Side-chain replacements in a minibinder against a bacterial DUF5615 protein

The starting design is a 66-residue minibinder that lays its second strand alongside a strand of its target, a bacterial DUF5615 domain-containing protein. All structures and effects on binding described here are computed, and none comes from an experiment.

Target sequence: MKFLLDMGVGQSTAAFLRDRGHDAVHLRERGLQRLPDEEIIEEAQKEGRIILTHDLDFGRLIALSRKRLPSVITLRLDNMQATNVNHYVIEVLAQFSSALEAGALVSVNERAIRVRHLPIE

Starting design: QEEELIAIIPAEEVNEAPGPLPEEVRELLEEMGDGETYLYFLGESDRNYLRIVRKGDVFYIYRVRQ

Co-folded model of the target and the binder:
């Protein structure tokens, strides 16, 4: 699967996903760290990438726009250390890869994973 | 992995007297839209959880153990 990781997620998580055969890129690796959220969404959509973020704004913007893509995984973990992040990301991909390919907003914390299909009505 | 259907709850009954579900789960059901899925972790791991699916105005709740 293809991913775009924003500044709220560690570059080591991008490497972790690449080690598992995913096409993962981080905004810092592309020199895109200063892009506004709307332009990041356009990049992800153009390249067919799932956004992996700590920022609630991506899911909100996608929902308001009524877009079917890109999918967004929003991490709302109390512990944002890479080992903890990577654990939950793997669980999301194991359970919801088909939903993410079809278009979904996925939110994650240590208590729960919530999946909403795009577009949000 | 073992999955068991443990409850079927009409949406109009979510706010009735406390059932077998944690209060946090009941509050979540009030916010879930049609077609949404929610995994609610039981305890300290992803090995034991509730899978909640809303279809129309009905919630299907499964207990999942790995």
């Amino acid at each position: 699967m293809k991913f775009l990781l924003d500044m709220g997620v560690g570059q080591s998580t991008a490497a972790f996903l690449r080690d598992r055969g995913h096409d993962a890129v981080h905004l810092r690796e592309r020199g895109l760290q200063r892009l506004p959220d709307e332009e990041i969404i356009e990049e992800a959509q153009k390249e067919g990438r799932i956004i992996l973020t700590h920022d609630l704004d991506f899911g909100r913007l996608i929902a308001l726009s009524r877009k079917r893509l890109p999918s967004v995984i929003t991490l709302r973990l109390d512990n944002m250390q890479a080992t903890n992040v990577n654990h939950y990301v793997i669980e999301v991909l194991a359970q919801f890869s088909s939903a993410l390919e079809a278009g979904a907003l996925v939110s994650v914390n240590e208590r729960a994973i919530r999946v909403r299909h795009l577009p949000i009505e | 992995q073992e999955e068991e259907l443990i409850a079927i709850i009409p949406a109009e009954e979510v706010n009735e007297a406390p059932g077998p579900l944690p209060e946090e789960v009941r509050e979540l059901l009030e916010e879930m839209g049609d077609g949404e899925t929610y995994l609610y972790f039981l305890g300290e791991s992803d090995r034991n959880y509730l899978r909640i699916v809303r279809k129309g105005d009905v919630f299907y709740i499964y207990r999942v153990r790995q």

Binder T37, L39 and F41 make backbone hydrogen bonds with target V115, I113 and R111. Their side chains reach target helices, touching F96, Q95 and Y88. Binder Y38 lies against target A112 and R114, while binder Y40 and Y49 hydrogen-bond to target R111 and Q95. Binder E24 and E36 form salt bridges with target R111 and R114, and binder D46 sits by target H87 and E91.

Every replacement is in the binder, and each mutant is compared with the parent sequence, the best design up to that point.

1. Problem: Is predicted binding better after L39H, or not? Solution: Not. It's worse. In the binder's second strand, L39 rests against target Q95, F96 and I113. Histidine keeps the backbone bond to I113 but no longer packs against it, and binder T37 loses contact with target F96. A flat, polar ring probably fills this largely hydrophobic site less well than leucine. The parent sequence stays.

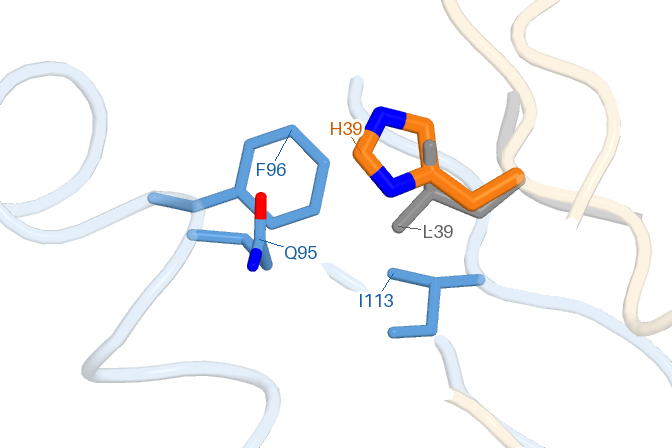
L39H beside target Q95, F96 and I113, with the old side chain gray, the new one orange and target residues blue. Dashes in these pictures mark polar contacts in a single prediction; the discussion ignores those that don't recur across predictions.

2. Problem: Would the G35A, L39F, F41H mutant be a stronger or a weaker candidate for binding the target? Solution: Much weaker, the prediction suggests, and it is dropped. G35 only grazes target H117, but L39 and F41 are central, with F41 nestled among target Y88 and residues 110 to 113. The mutant cannot be placed reliably. Extra bulk at 39 or polarity at 41 could be responsible.

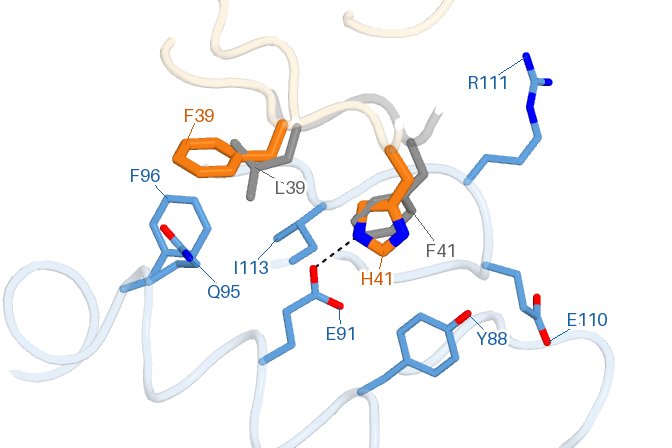
F41H and L39F with target Y88, Q95, F96, R111 and I113.

3. Problem: Does the pair T37I and R51Y favour predicted binding or disfavour it? Solution: Favours it. I37 keeps threonine's contact with target F96 and its backbone bond to V115. In the third strand, R51 merely brushes target Q95, whereas Y51 settles against F96. Less polar company plausibly suits that aromatic ring, though neither replacement can be credited alone. Both enter the parent sequence.

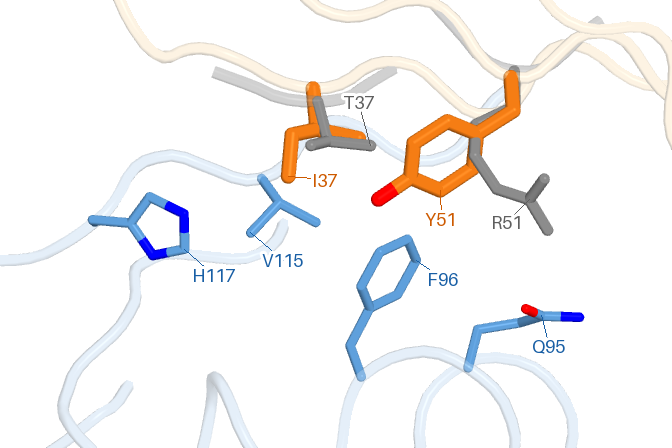
T37I and R51Y with target Q95, F96, V115 and H117.

4. Problem: Could G33P give the binder a tighter hold on the target? Solution: No, a far looser hold is predicted. G33, in the loop before the second strand, has no lasting target contact. Proline gains one with target R116, but a hydrogen bond the parent makes between binder Y38 and target R114 disappears. The loop may need a backbone shape that glycine allows and proline forbids, so G33 stays.

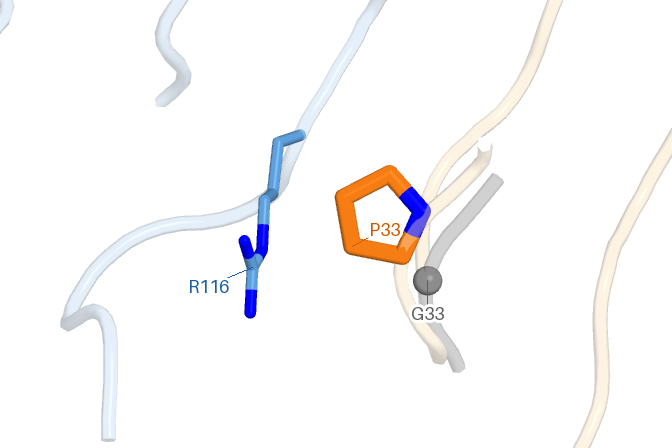
G33P beside target R116.

5. Problem: Is computed binding lower or higher after E24S, Y38L and L39D? Solution: Far lower, with no trustworthy placement. The replacements remove a helix glutamate's salt bridge to target R111, take away the tyrosine hydroxyl that bonds to R114, and put a charge where leucine meets F96 and I113. Burying aspartate is probably costly, although its share cannot be separated. The parent sequence stands.

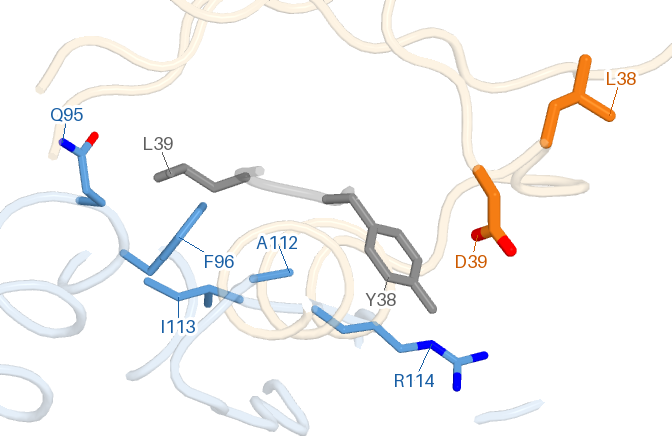
L39D and Y38L, overlaid on the parent's pose, with target Q95, F96, I113 and R114.

6. Problem: Is modelled binding better after M32S, I37T and F41D, or not? Solution: Not. It's much worse, and the mutant, whose position on the target is uncertain, is discarded. Loop residue M32 has no regular target contact, and T37 restores the starting residue beside target F96. F41D is the likeliest culprit, since it swaps a ring lying on target Y88 and I113 for a negative charge near E91 and E110.

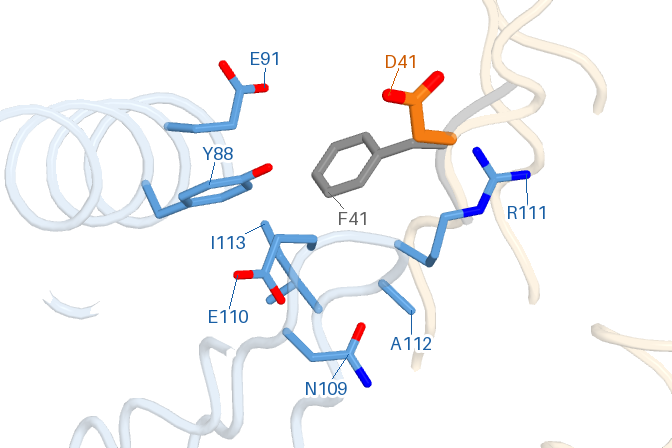
F41D with target Y88, E91, E110, R111 and I113.

7. Problem: Would the E31W, G35M mutant be a stronger or a weaker candidate? Solution: Far weaker, it seems from the prediction, which finds no dependable binding arrangement. E31, in the second helix, only skims target R114, and G35 skims V115 and H117. Such faint contacts do not explain the result. Larger side chains might crowd this edge or disturb the binder's fold. Neither is kept.

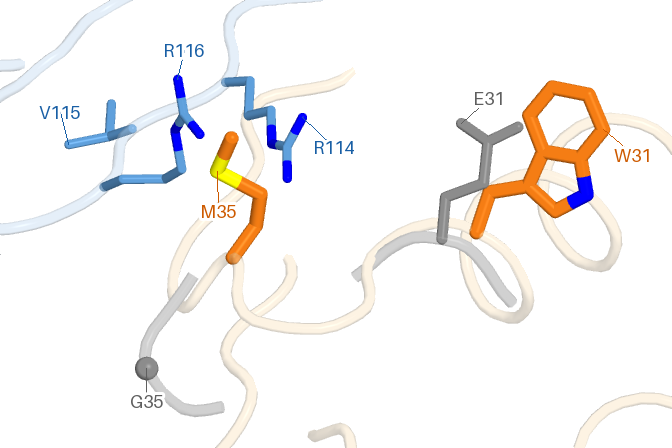
G35M and E31W, overlaid on the parent's pose, with target R114, V115 and R116.

8. Problem: Do E36Q and I37V together favour binding or disfavour it? Solution: They strongly disfavour it in the prediction, leaving the placement unresolved. E36 pairs with target R114 and leans on R116, and neutral glutamine cannot form that salt bridge. Valine also offers target F96 less surface than isoleucine. The lost charge is a reasonable suspect, but it is not tested alone. The parent sequence remains.

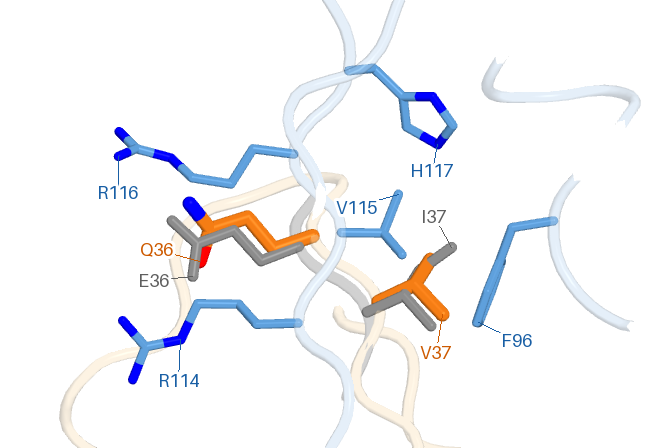
I37V and E36Q with target F96, R114, V115 and R116.

9. Problem: Could L28I, E31Q and D46N give the binder a tighter hold? Solution: Yes, a tighter hold is predicted. In the second helix, position 28 stays clear of the target and position 31 still just grazes R114. Loop residue D46 faces the like charge of target E91, whereas N46 packs against E91 and hydrogen-bonds to it. Relieving that repulsion is the most plausible explanation, though it is not isolated. Binder Y38 also trades its hydrogen bond to target R114 for contact with A112. All three replacements join the parent sequence.

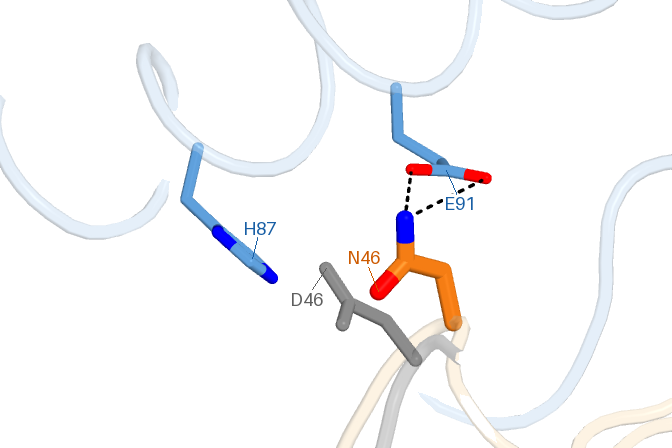
D46N with target H87 and E91.

10. Problem: Is predicted binding lower or higher after Y40F and F41D? Solution: Much lower, and no credible complex emerges. Y40 lies along target R111 and hydrogen-bonds to it, which phenylalanine's side chain cannot do. Aspartate at 41 again brings charge to the site by target Y88 and I113. Its recurrence strengthens the suspicion from mutant 6 without proving it. Both replacements are set aside.

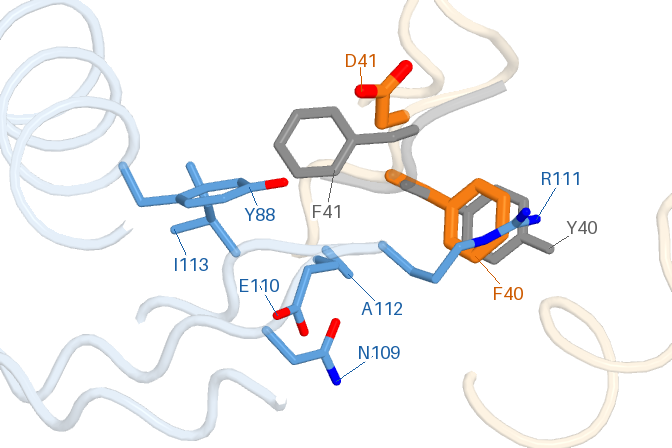
F41D and Y40F with target Y88, E110, R111 and I113.

11. Problem: Is computed binding better after E24S, I37W and F41V, or not? Solution: Not. It's far worse, with the binder's location in doubt. E24 now only brushes target R111, so the strand replacements look more significant. Tryptophan may be too large beside target F96, and valine too short to reach Y88 as F41 does. The parent sequence is unchanged.

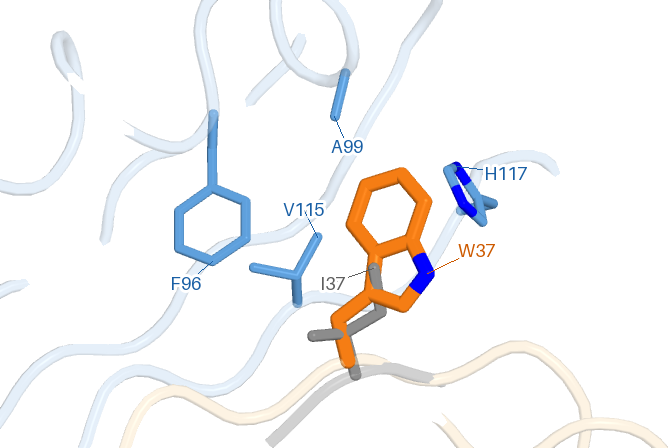
I37W with target F96, A99, V115 and H117.

12. Problem: Would the L39F, F41L mutant be a stronger or a weaker candidate? Solution: Much weaker, by prediction, and without a settled position on the target. The parent has leucine against target F96 and I113, and phenylalanine against Y88 and I113. Exchanging them preserves the overall hydrophobicity, which suggests that shape matters at one or both sites. The swap is not kept.

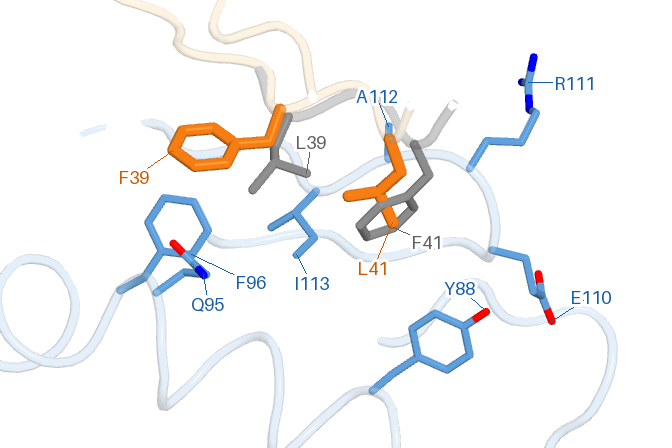
L39F and F41L with target Y88, Q95, F96 and I113.

13. Problem: Do Y38S, F41W and G43F favour modelled binding or disfavour it? Solution: They disfavour it heavily. Y38 covers target A112 and R114, but serine only grazes I113 and R114. W41 retains phenylalanine's contacts and adds target E91 and V108, while loop position 43 loses its faint touch on R111. The lost tyrosine surface, an oversized ring at 41 or the loss of a flexible glycine could each contribute. None is carried forward.

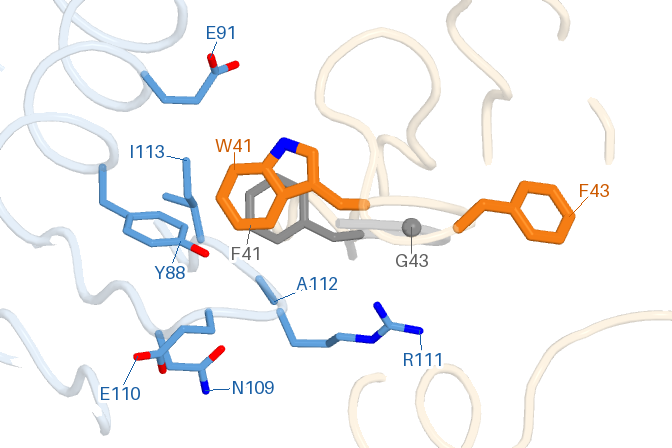
F41W and G43F with target Y88, E91, R111 and I113.

14. Problem: Could Y38W, L39F and Y51I give the binder a tighter hold? Solution: No, the computed hold is far looser. W38 still covers target A112 and R114, but F39 stops packing on I113, as H39 did, and I51 no longer reaches F96. Binder I37 also loses target F96, F41 loses E110, and Y49 loses its hydrogen bond to Q95. A ring at 39 may wedge the surfaces apart, though the replacements are not tested separately. The parent sequence stays.

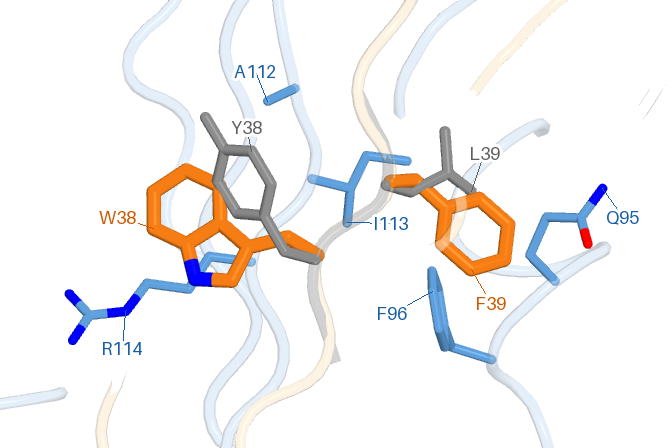
L39F and Y38W with target Q95, F96, I113 and R114.

15. Problem: Is predicted binding lower or higher after P20N? Solution: Higher. Neither proline nor asparagine at this loop position makes a sustained contact with the target, so the contacts offer no explanation. Releasing proline's backbone constraint might help the binder settle into shape. N20 enters the parent sequence.

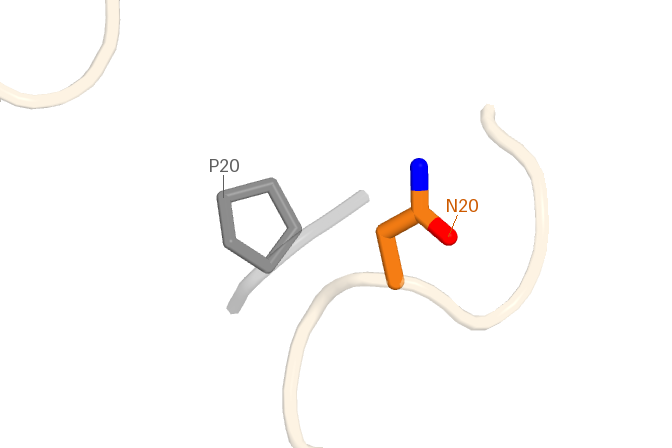
P20N, with no target residue near enough to be drawn.

16. Problem: Is modelled binding better after I6V, or not? Solution: Not better; essentially unchanged. Position 6, in the first strand, stays away from the target with either side chain. Binder N46 stops packing against target E91, with little apparent consequence. The parent sequence keeps I6.

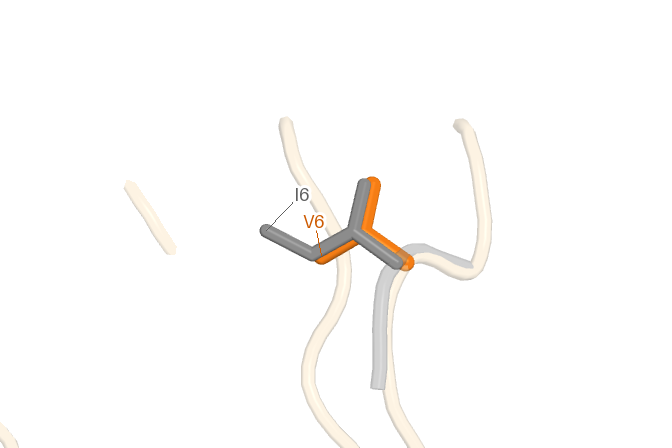
I6V, with no target residue close enough to be shown.

The best design overall is mutant 15, carrying P20N, L28I, E31Q, T37I, D46N and R51Y. Its interface is modelled with confidence, and its predicted binding is far better than that of the starting design.

Final design: QEEELIAIIPAEEVNEAPGNLPEEVREILEQMGDGEIYLYFLGESNRNYLYIVRKGDVFYIYRVRQ

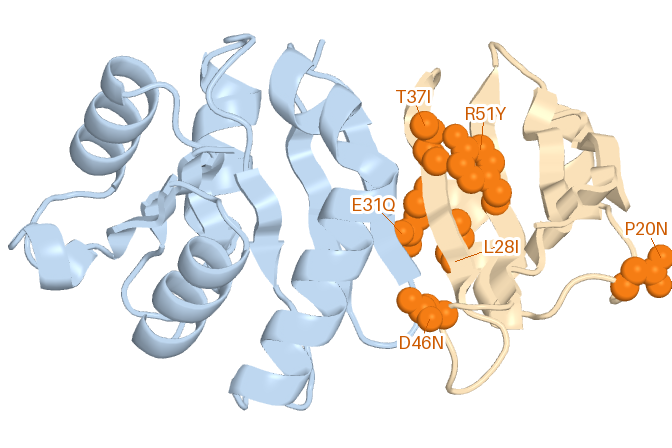
The final complex, with the target pale blue, the binder pale orange and side chains that differ from the start as orange spheres.

For this target, the predictions favour a binder strand that pairs through positions 37, 39 and 41 with the backbone of target V115, I113 and R111. Its side chains should be hydrophobic and well fitted: isoleucine at 37 against F96, leucine at 39 against Q95, F96 and I113, and phenylalanine at 41 against Y88 and I113.

Around that core, the favoured design meets target R114 with binder E36 and Y38, and target R111 with binder Y40. It offers hydrogen bonds from neutral N46 to target E91 and from Y49 to target Q95. Binder Y51 arrives with an improvement, although its contact with target F96 is not a steady feature of the final model. Away from the interface, asparagine is preferred to proline at 20.

The predictions argue most directly against histidine at 39 and proline at 33. With less certainty, because the replacements come in groups, they also discourage charge at 39 or 41, phenylalanine at 39, resizing F41, removing the charge at 36, adding bulk at 31 and 35, and placing an acid beside target E91.